This site on a phospholipase/carboxylesterase/thioesterase domain-containing protein from Chloroflexota posed a problem of mixed chemistry. Nonpolar methionine, leucine and isoleucine side chains lay among charged residues and exposed backbone, so a binder had to cover greasy surface without leaving polar groups stranded. The binder was a nanobody. All structures here were computed, and every effect on binding was a computational prediction, not an experimental measurement.

Target sequence: MKAKQIQGRSLLYLAIEPDDFSPDNPLPLIILLHGFGASMADLASLSMAFKSEGYVFVFPNAPIPIQVGPGLSGYAWTPPRESGSDTEDSEERAEEALDTLFEEVMERYNVEPGNVLLGGFSQGGMMSYRCGLIRPDLFAGLIIMSSRVSSPDAIRDRLPEDRSQPIFVSHGTSDMMIPISGGRDSRDFLEAEGYTFEYHEYPMGHEITQQVLDDMVAWTNNVLPPGGQD

Starting nanobody: EVQLVESGGGLVQPGGSLTLSCAASGSSISNYVVAWYRQAPGKKRELVAGINSEGVTLYMDSVKGRFTISRDNAKNSVYLQMNSLRAEDTAVYYCAAMRYGRGASNYYWGQGTLVTVSS

Co-folded model of the target and the binder:
């Protein structure tokens, strides 16, 4: 697999393609959103867990720079609370930037609606719920890792009639950043709204373990099979 | 706890070759994703290449075909073979051992080794 850094119309992103990729033979697309204070490269190594050249991966860089150490930058989808920014306004801007990205990468890779998975970790998972639940026509399924539904009442008002969209959810029982109660509240939200989904708890913290990866890859291969299997 | 030490940097002419080494101590890195990053003066630190625990590799397009990442779990070490070096490859190269999904707290970093490509 090879990686390209691309300055998109709305967001910088890392694209990971099979070595012999051609737009004339399009592949399923997987888009993964990083967490608060990370960057587009943070989740890029997840592409190596699939062991298959049957997908294209896209890892957008969140737009808001955050200093995470001396000489080190991270990024966020919404600003820190102490900044005084309106959270809903920031989420709308992030959603608009992601919508532009989705159109751009689907055009670049010649991917039709329904052949895309959207997912994310932590804050990236919150954005995946926000962008993904309202577009079951576009996203064949959602991957949610160590996250929660951040604005359940607002999202509820926007949900489509179609509740058949597959969802994979993982959460650590010892998560100190997003307590397990947040994961369980989000499970209860999805259940109440009529979704059938996979929900898995793991003996881990705020992280992605190998067991999460193995389970996620197996789920992905079933929901959106890899292309180019010759 | 993992400690990483890079070595093998230096001054080289364009078209030359170098091998960088990343030696780990304290704990085994056999179950980690290991990656090389580089940072040129005034630029952000950027990914160069990665290798997972099963030997699956990832390369940035700018280095693919010129650089080769490899691991030797018996020596608890990772290598970056750099061939056909160019002036734009000049940077401090960092080794990182990582687990997924914690941002900066998922990374163990070495101190870096300087590579200078100049006539």
């Amino acid at each position: 697999m090879k990686a390209k850094q691309i300055q998109g119309r709305s967001l910088l992103y890392l694209a990971i393609e099979p070595d012999d990729f051609s737009p004339d033979n399009p592949l399923p697309l997987i888009i993964l959103l990083h967490g608060f204070g990370a960057s587009m490269a943070d989740l890029a190594s997840l592409s190596m867990a699939f062991k298959s050249e049957g997908y294209v991966f896209v890892f957008p860089n969140a737009p808001i720079p955050i200093q995470v150490g001396p000489g080190l930058s991270g990024y966020a989808w919404t600003p820190p609370r102490e900044s005084g920014s309106d959270t809903e306004d920031s989420e709308e801007r992030a959603e608009e930037a992601l919508d532009t990205l989705f159109e751009e990468v689907m055009e670049r890779y010649n991917v039709e609606p329904g052949n895309v998975l959207l997912g994310g970790f932590s804050q990236g998972g919150m954005m995946s719920y926000r962008c993904g639940l309202i577009r079951p026509d576009l996203f064949a399924g959602l991957i949610i890792m160590s996250s929660r539904v951040s604005s359940p009442d607002a999202i509820r008002d926007r949900l489509p009639e179609d509740r058949s969209q597959p969802i994979f959810v993982s959460h650590g029982t010892s998560d100190m950043m997003i307590p397990i109660s947040g994961g369980r509240d989000s499970r209860d939200f999805l259940e109440a709204e009529g979704y059938t989904f996979e929900y898995h708890e793991y003996p881990m913290g705020h992280e992605i373990t190998q067991q999460v990866l193995d389970d996620m890859v197996a789920w992905t291969n079933n929901v959106l099979p890899p292309g180019g299997q010759d | 706890e993992v400690q990483l030490v890079e070595s093998g940097g230096g001054l080289v002419q364009p078209g030359g070759s170098l091998t960088l080494s990343c030696a780990a101590s304290g704990s085994s890195i056999s179950n980690y994703v290991v990656a090389w990053y580089r940072q040129a003066p005034g630029k952000k630190r950027e990914l160069v290449a990665g290798i997972n625990s099963e030997g699956v590799t990832l390369y940035m397009d700018s280095v693919k075909g010129r650089f080769t990442i490899s691991r030797d779990n018996a020596k608890n070490s990772v290598y970056l073979q750099m061939n056909s070096l160019r002036a734009e490859d000049t940077a401090v190269y960092y080794c990182a051992a990582m687990r997924y999904g914690r941002g900066a707290s998922n990374y163990y970093w070495g101190q870096g080794t300087l590579v200078t490509v100049s006539s």

Numbering runs sequentially along each chain, without an antibody scheme. In the starting model, the binder's CDR2 residues N52, V56 and L58 gathered around target M48, while binder Y59 and D61 paired their backbones with that of target A3. In CDR3, Y100 lay against target S45, L46, I208 and L213. Salt bridges joined binder E54 to target K51 and binder K64 to target D19.

The first design, V34M in CDR1, scored about level with the start. Neither valine nor methionine kept a steady contact with the target, which fitted the lack of effect. The backbone hydrogen bond between binder Y100 and target I208 disappeared at no evident cost. The start remained the best design so far.

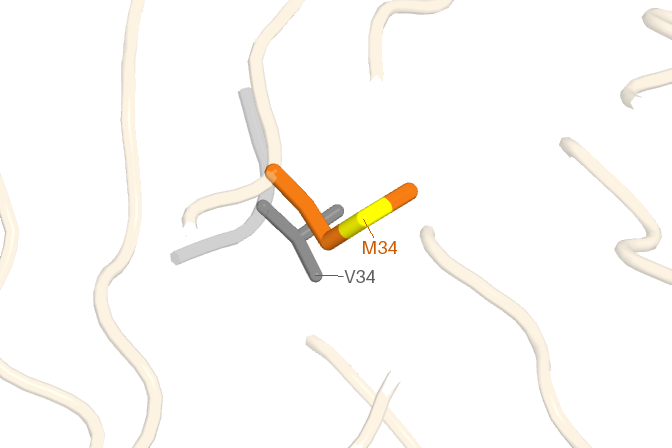
V34M is shown with the old side chain in gray and the new one in orange, and no target residue (blue in the close-ups) is near enough to draw. Throughout, dashed lines are the polar contacts of just the one model drawn; only those that persist from model to model count as bonds in the text.

G101M, in CDR3, was predicted to weaken binding. The glycine had only grazed target D42, L43, F121, H206, E207 and I208. Methionine settled against target L43, L46 and I208 and made a backbone hydrogen bond with I208, yet the added contact did not pay. A side chain here may have crowded the loop or restricted a backbone shape that glycine adopts easily. The mutation was dropped.

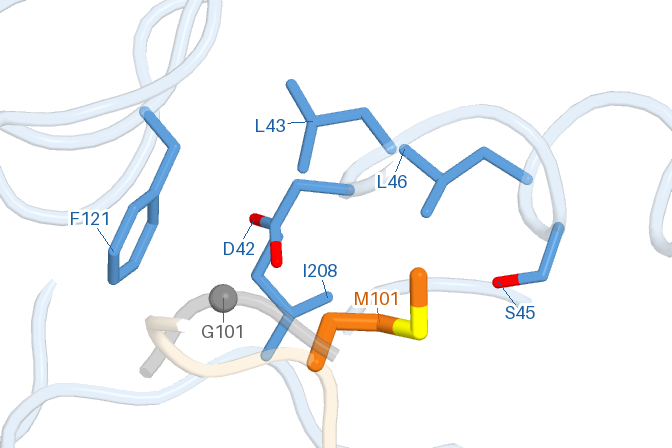
G101M is shown with target D42, L43, S45, L46, F121 and I208.

N52S+G101S scored far below the start. Binder N52 had rested on target M48 and hydrogen-bonded to its backbone, while G101 had lain close to the target surface. The variant could not be placed reliably, so its contacts were unknown. A shorter serine at 52 might not reach the target backbone, but this design could not apportion the loss between its mutations.

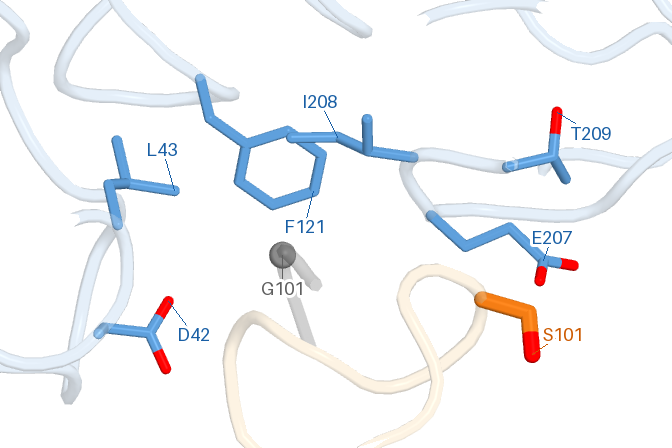
G101S is shown with target D42, L43, F121, E207, I208 and T209, with the variant laid onto the earlier design's pose.

V33T+N52L was expected to reduce affinity sharply. Binder V33, in CDR1, had leaned on target S45, and the variant yielded no trustworthy binding arrangement. Threonine adds a hydroxyl to a valine-like shape, while leucine removes the amide through which binder N52 had bonded to target M48. Either change, or both, could have been responsible.

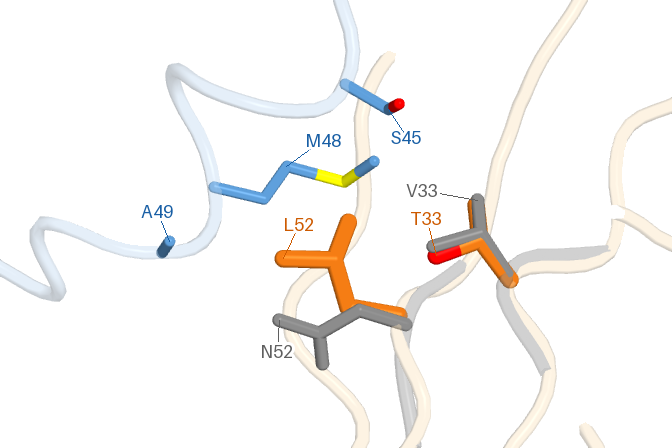
V33T+N52L is superimposed on the earlier design's pose beside target S45, M48 and A49.

With L58D+R102K, predicted binding was much weaker than for the start. Binder L58 had nestled among target M1, I16 and M48, and binder R102 had lain against target E207. No dependable pose emerged afterward. Placing a carboxylate in a nonpolar patch seemed likelier to hurt than exchanging one positive side chain for another, although neither mutation was tested alone.

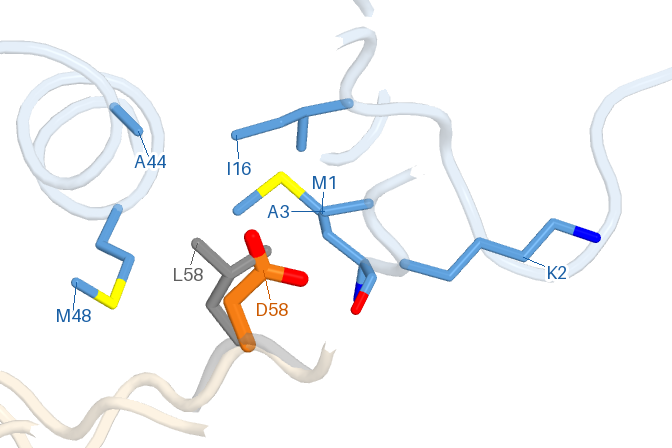
L58D is overlaid on the earlier design's pose with target M1, K2, A3, I16, A44 and M48.

Y100M, in CDR3, scored far below the start. The tyrosine had spanned target S45, L46, I208 and L213, and with methionine the nanobody's placement became uncertain. Methionine is nonpolar but narrow and flexible, which suggested that this patch needed the broad, rigid face of a ring.

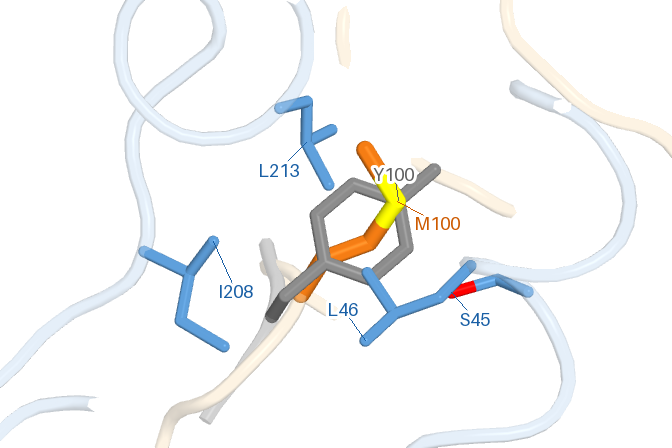
Y100M is shown with target S45, L46, I208 and L213.

G101S alone was predicted to weaken binding greatly. The glycine's light contacts around target L43 and I208 gave way to a complex too uncertain to interpret. This mutation was therefore enough to account for the earlier result of N52S+G101S, leaving the effect of N52S unknown. Both replacements pointed to a preference for glycine, perhaps for its backbone freedom. Bulk alone was not the explanation, since serine fared worse than the larger methionine.

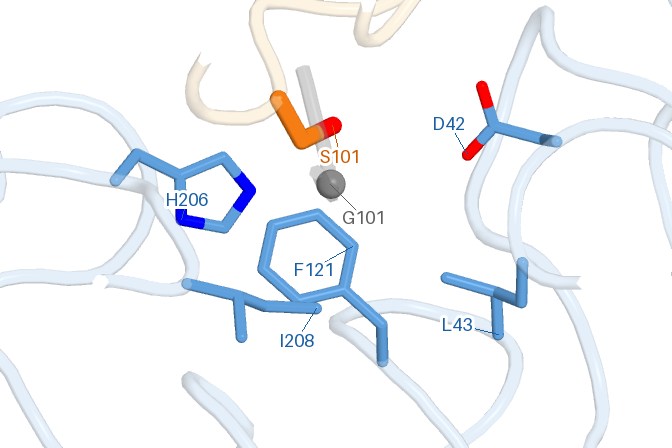
G101S is shown with target D42, L43, F121, H206 and I208.

The CDR2 mutation T57L scored below the start. Threonine had brushed target M1 and M48, whereas leucine brushed only M1. The backbone bond between binder Y100 and target I208 also vanished, but V34M had lost it without penalty. These small shifts did not clearly explain the result, and threonine stayed.

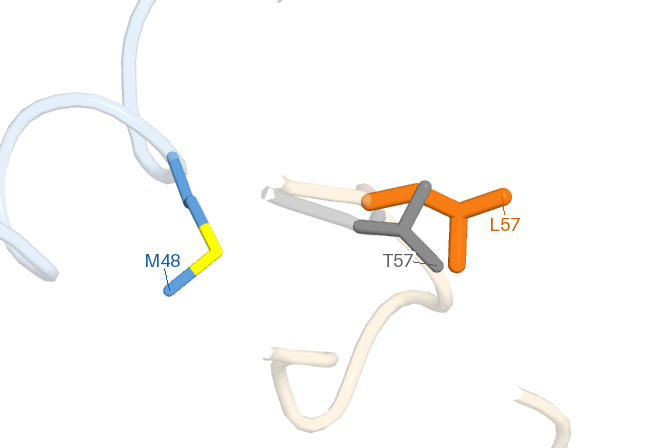
T57L is shown beside target M48.

For L58V+Y100S, a large reduction in affinity was expected. The mutations shortened the binder side chains covering two nonpolar patches, one at target I16 and M48 and the other at target L46, I208 and L213. The variant had no reliable pose. Given Y100M, losing the ring was a plausible cause, but the share due to L58V could not be separated.

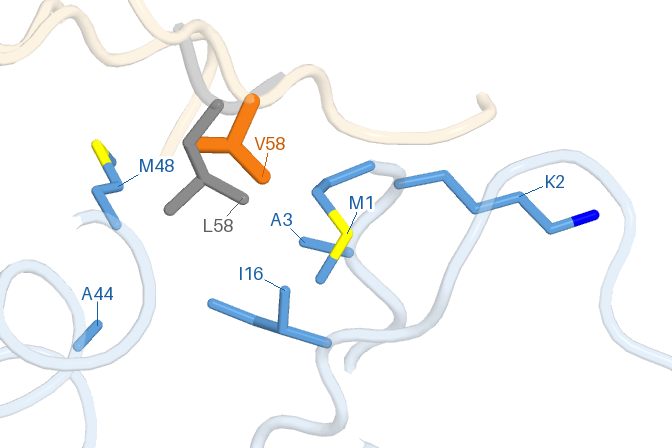
L58V is shown with target M1, K2, A3, I16, A44 and M48.

Y100F was predicted to weaken binding relative to the start. Phenylalanine still lay against target S45, L46 and L213, but lost both the packing and the backbone hydrogen bond with target I208. The penalty was milder than with methionine, consistent with the ring doing much of the work. Tyrosine's hydroxyl may have helped to seat that ring, although it had no identified hydrogen bond to the target.

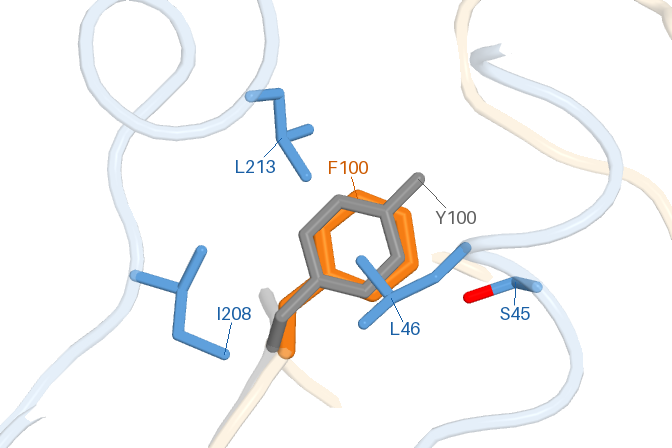
Y100F is shown among target S45, L46, I208 and L213.

R102A, in CDR3, scored below the start, which was still the best design so far. Arginine's contact with target E207 was replaced by alanine packing against target F121, and binder L58 gained a contact with target K2. The new contacts apparently did not make up for removing most of the side chain, though size and charge had changed together.

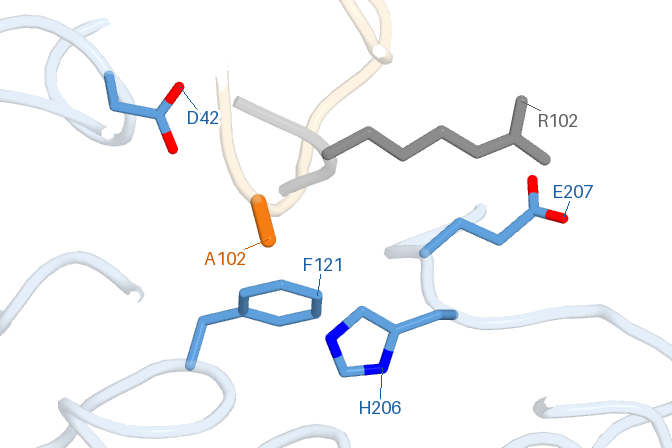
R102A is shown with target D42, F121, H206 and E207.

M98G, near the base of CDR3, was expected to enhance affinity and became the best design so far. Neither residue had a lasting contact with the target, so the effect was probably indirect. Binder framework residue W109 now packed against target L72, while the backbone bond between binder Y100 and target I208 was lost. Removing the methionine may have given the loop and its neighbours room to settle differently.

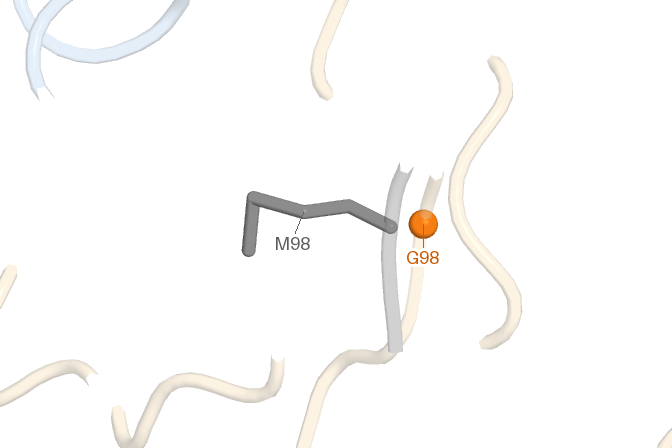
M98G is shown with no target residue close enough to draw.

Adding G103P to the M98G design was predicted to strengthen binding greatly. Glycine had only skimmed target A38 and D42, whereas proline packed against A38. The binder's framework contacts also shifted: K44 traded a hydrogen bond to target Y75 for packing against target G71, and R45 traded packing against target L72 for a backbone hydrogen bond with G71. Proline restricts the backbone and offers a small nonpolar ring, so it may have held CDR3 in a suitable shape. Both mutations were carried forward.

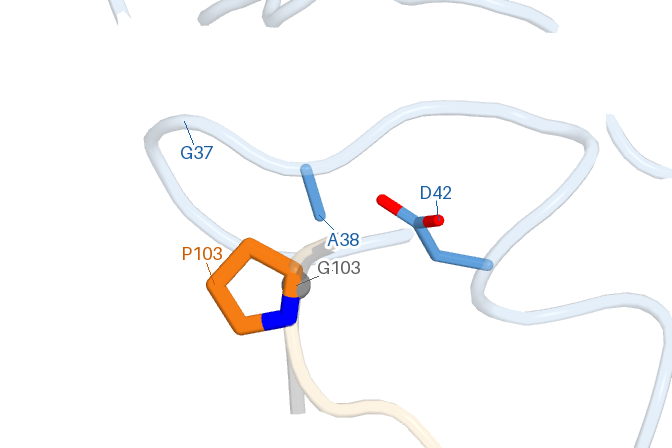
G103P is shown with target G37, A38 and D42.

V34M+R102I scored above the M98G+G103P design and was kept. Binder position 34 again made no steady target contact. Binder R102 had by then been hydrogen-bonding to the backbone of target H206, while isoleucine merely grazed target D42. Elsewhere, binder R45 regained its contact with target L72, and binder P103 extended onto target G37. The earlier neutrality of V34M hinted at R102I as the cause, but neither was isolated on this background. Set beside R102A, the result suggested that a substantial side chain at 102 might support the loop without needing a charge.

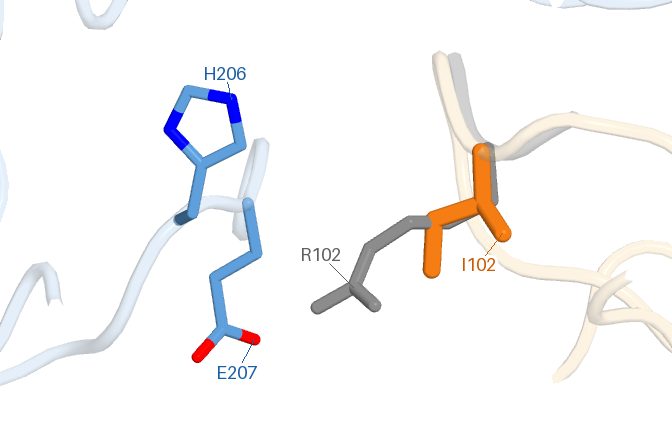
R102I is shown with target H206 and E207.

The best design overall was V34M+M98G+R102I+G103P, which scored far above the start and had a confidently modelled interface.

Final nanobody: EVQLVESGGGLVQPGGSLTLSCAASGSSISNYVMAWYRQAPGKKRELVAGINSEGVTLYMDSVKGRFTISRDNAKNSVYLQMNSLRAEDTAVYYCAAGRYGIPASNYYWGQGTLVTVSS

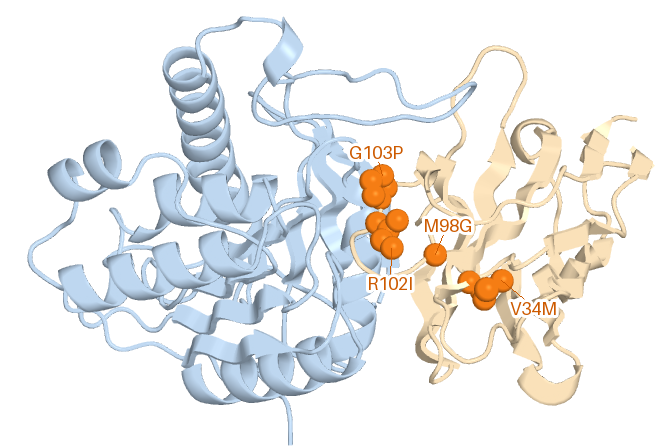
The whole final complex is shown with the target in pale blue, the binder in pale orange and the side chains that differ from the start as orange spheres.

The predictions favored a binder that covered both nonpolar patches, with tyrosine at 100 against target L46, I208 and L213, and with N52, V56 and a nonpolar L58 around target M48. Support for N52 and L58 was less direct, since they were only changed in pairs with other positions. Polar contacts, never themselves mutated, completed the final model: binder Y59 and D61 paired with the backbone of target A3, binder Y107 bonded to target D42, and binder E54, K64 and R99 formed salt bridges with target K51, D19 and E207, respectively.

Within CDR3, the predictions favored glycine at 98 and 101, proline at 103 and, alongside M34, isoleucine at 102. They argued against replacing Y100, even with phenylalanine, against serine or methionine at 101, against alanine at 102 or leucine at 57, and probably against a negative charge at 58. The predicted gains appeared to come from shaping the loop around the tyrosine while leaving the CDR2 residues intact.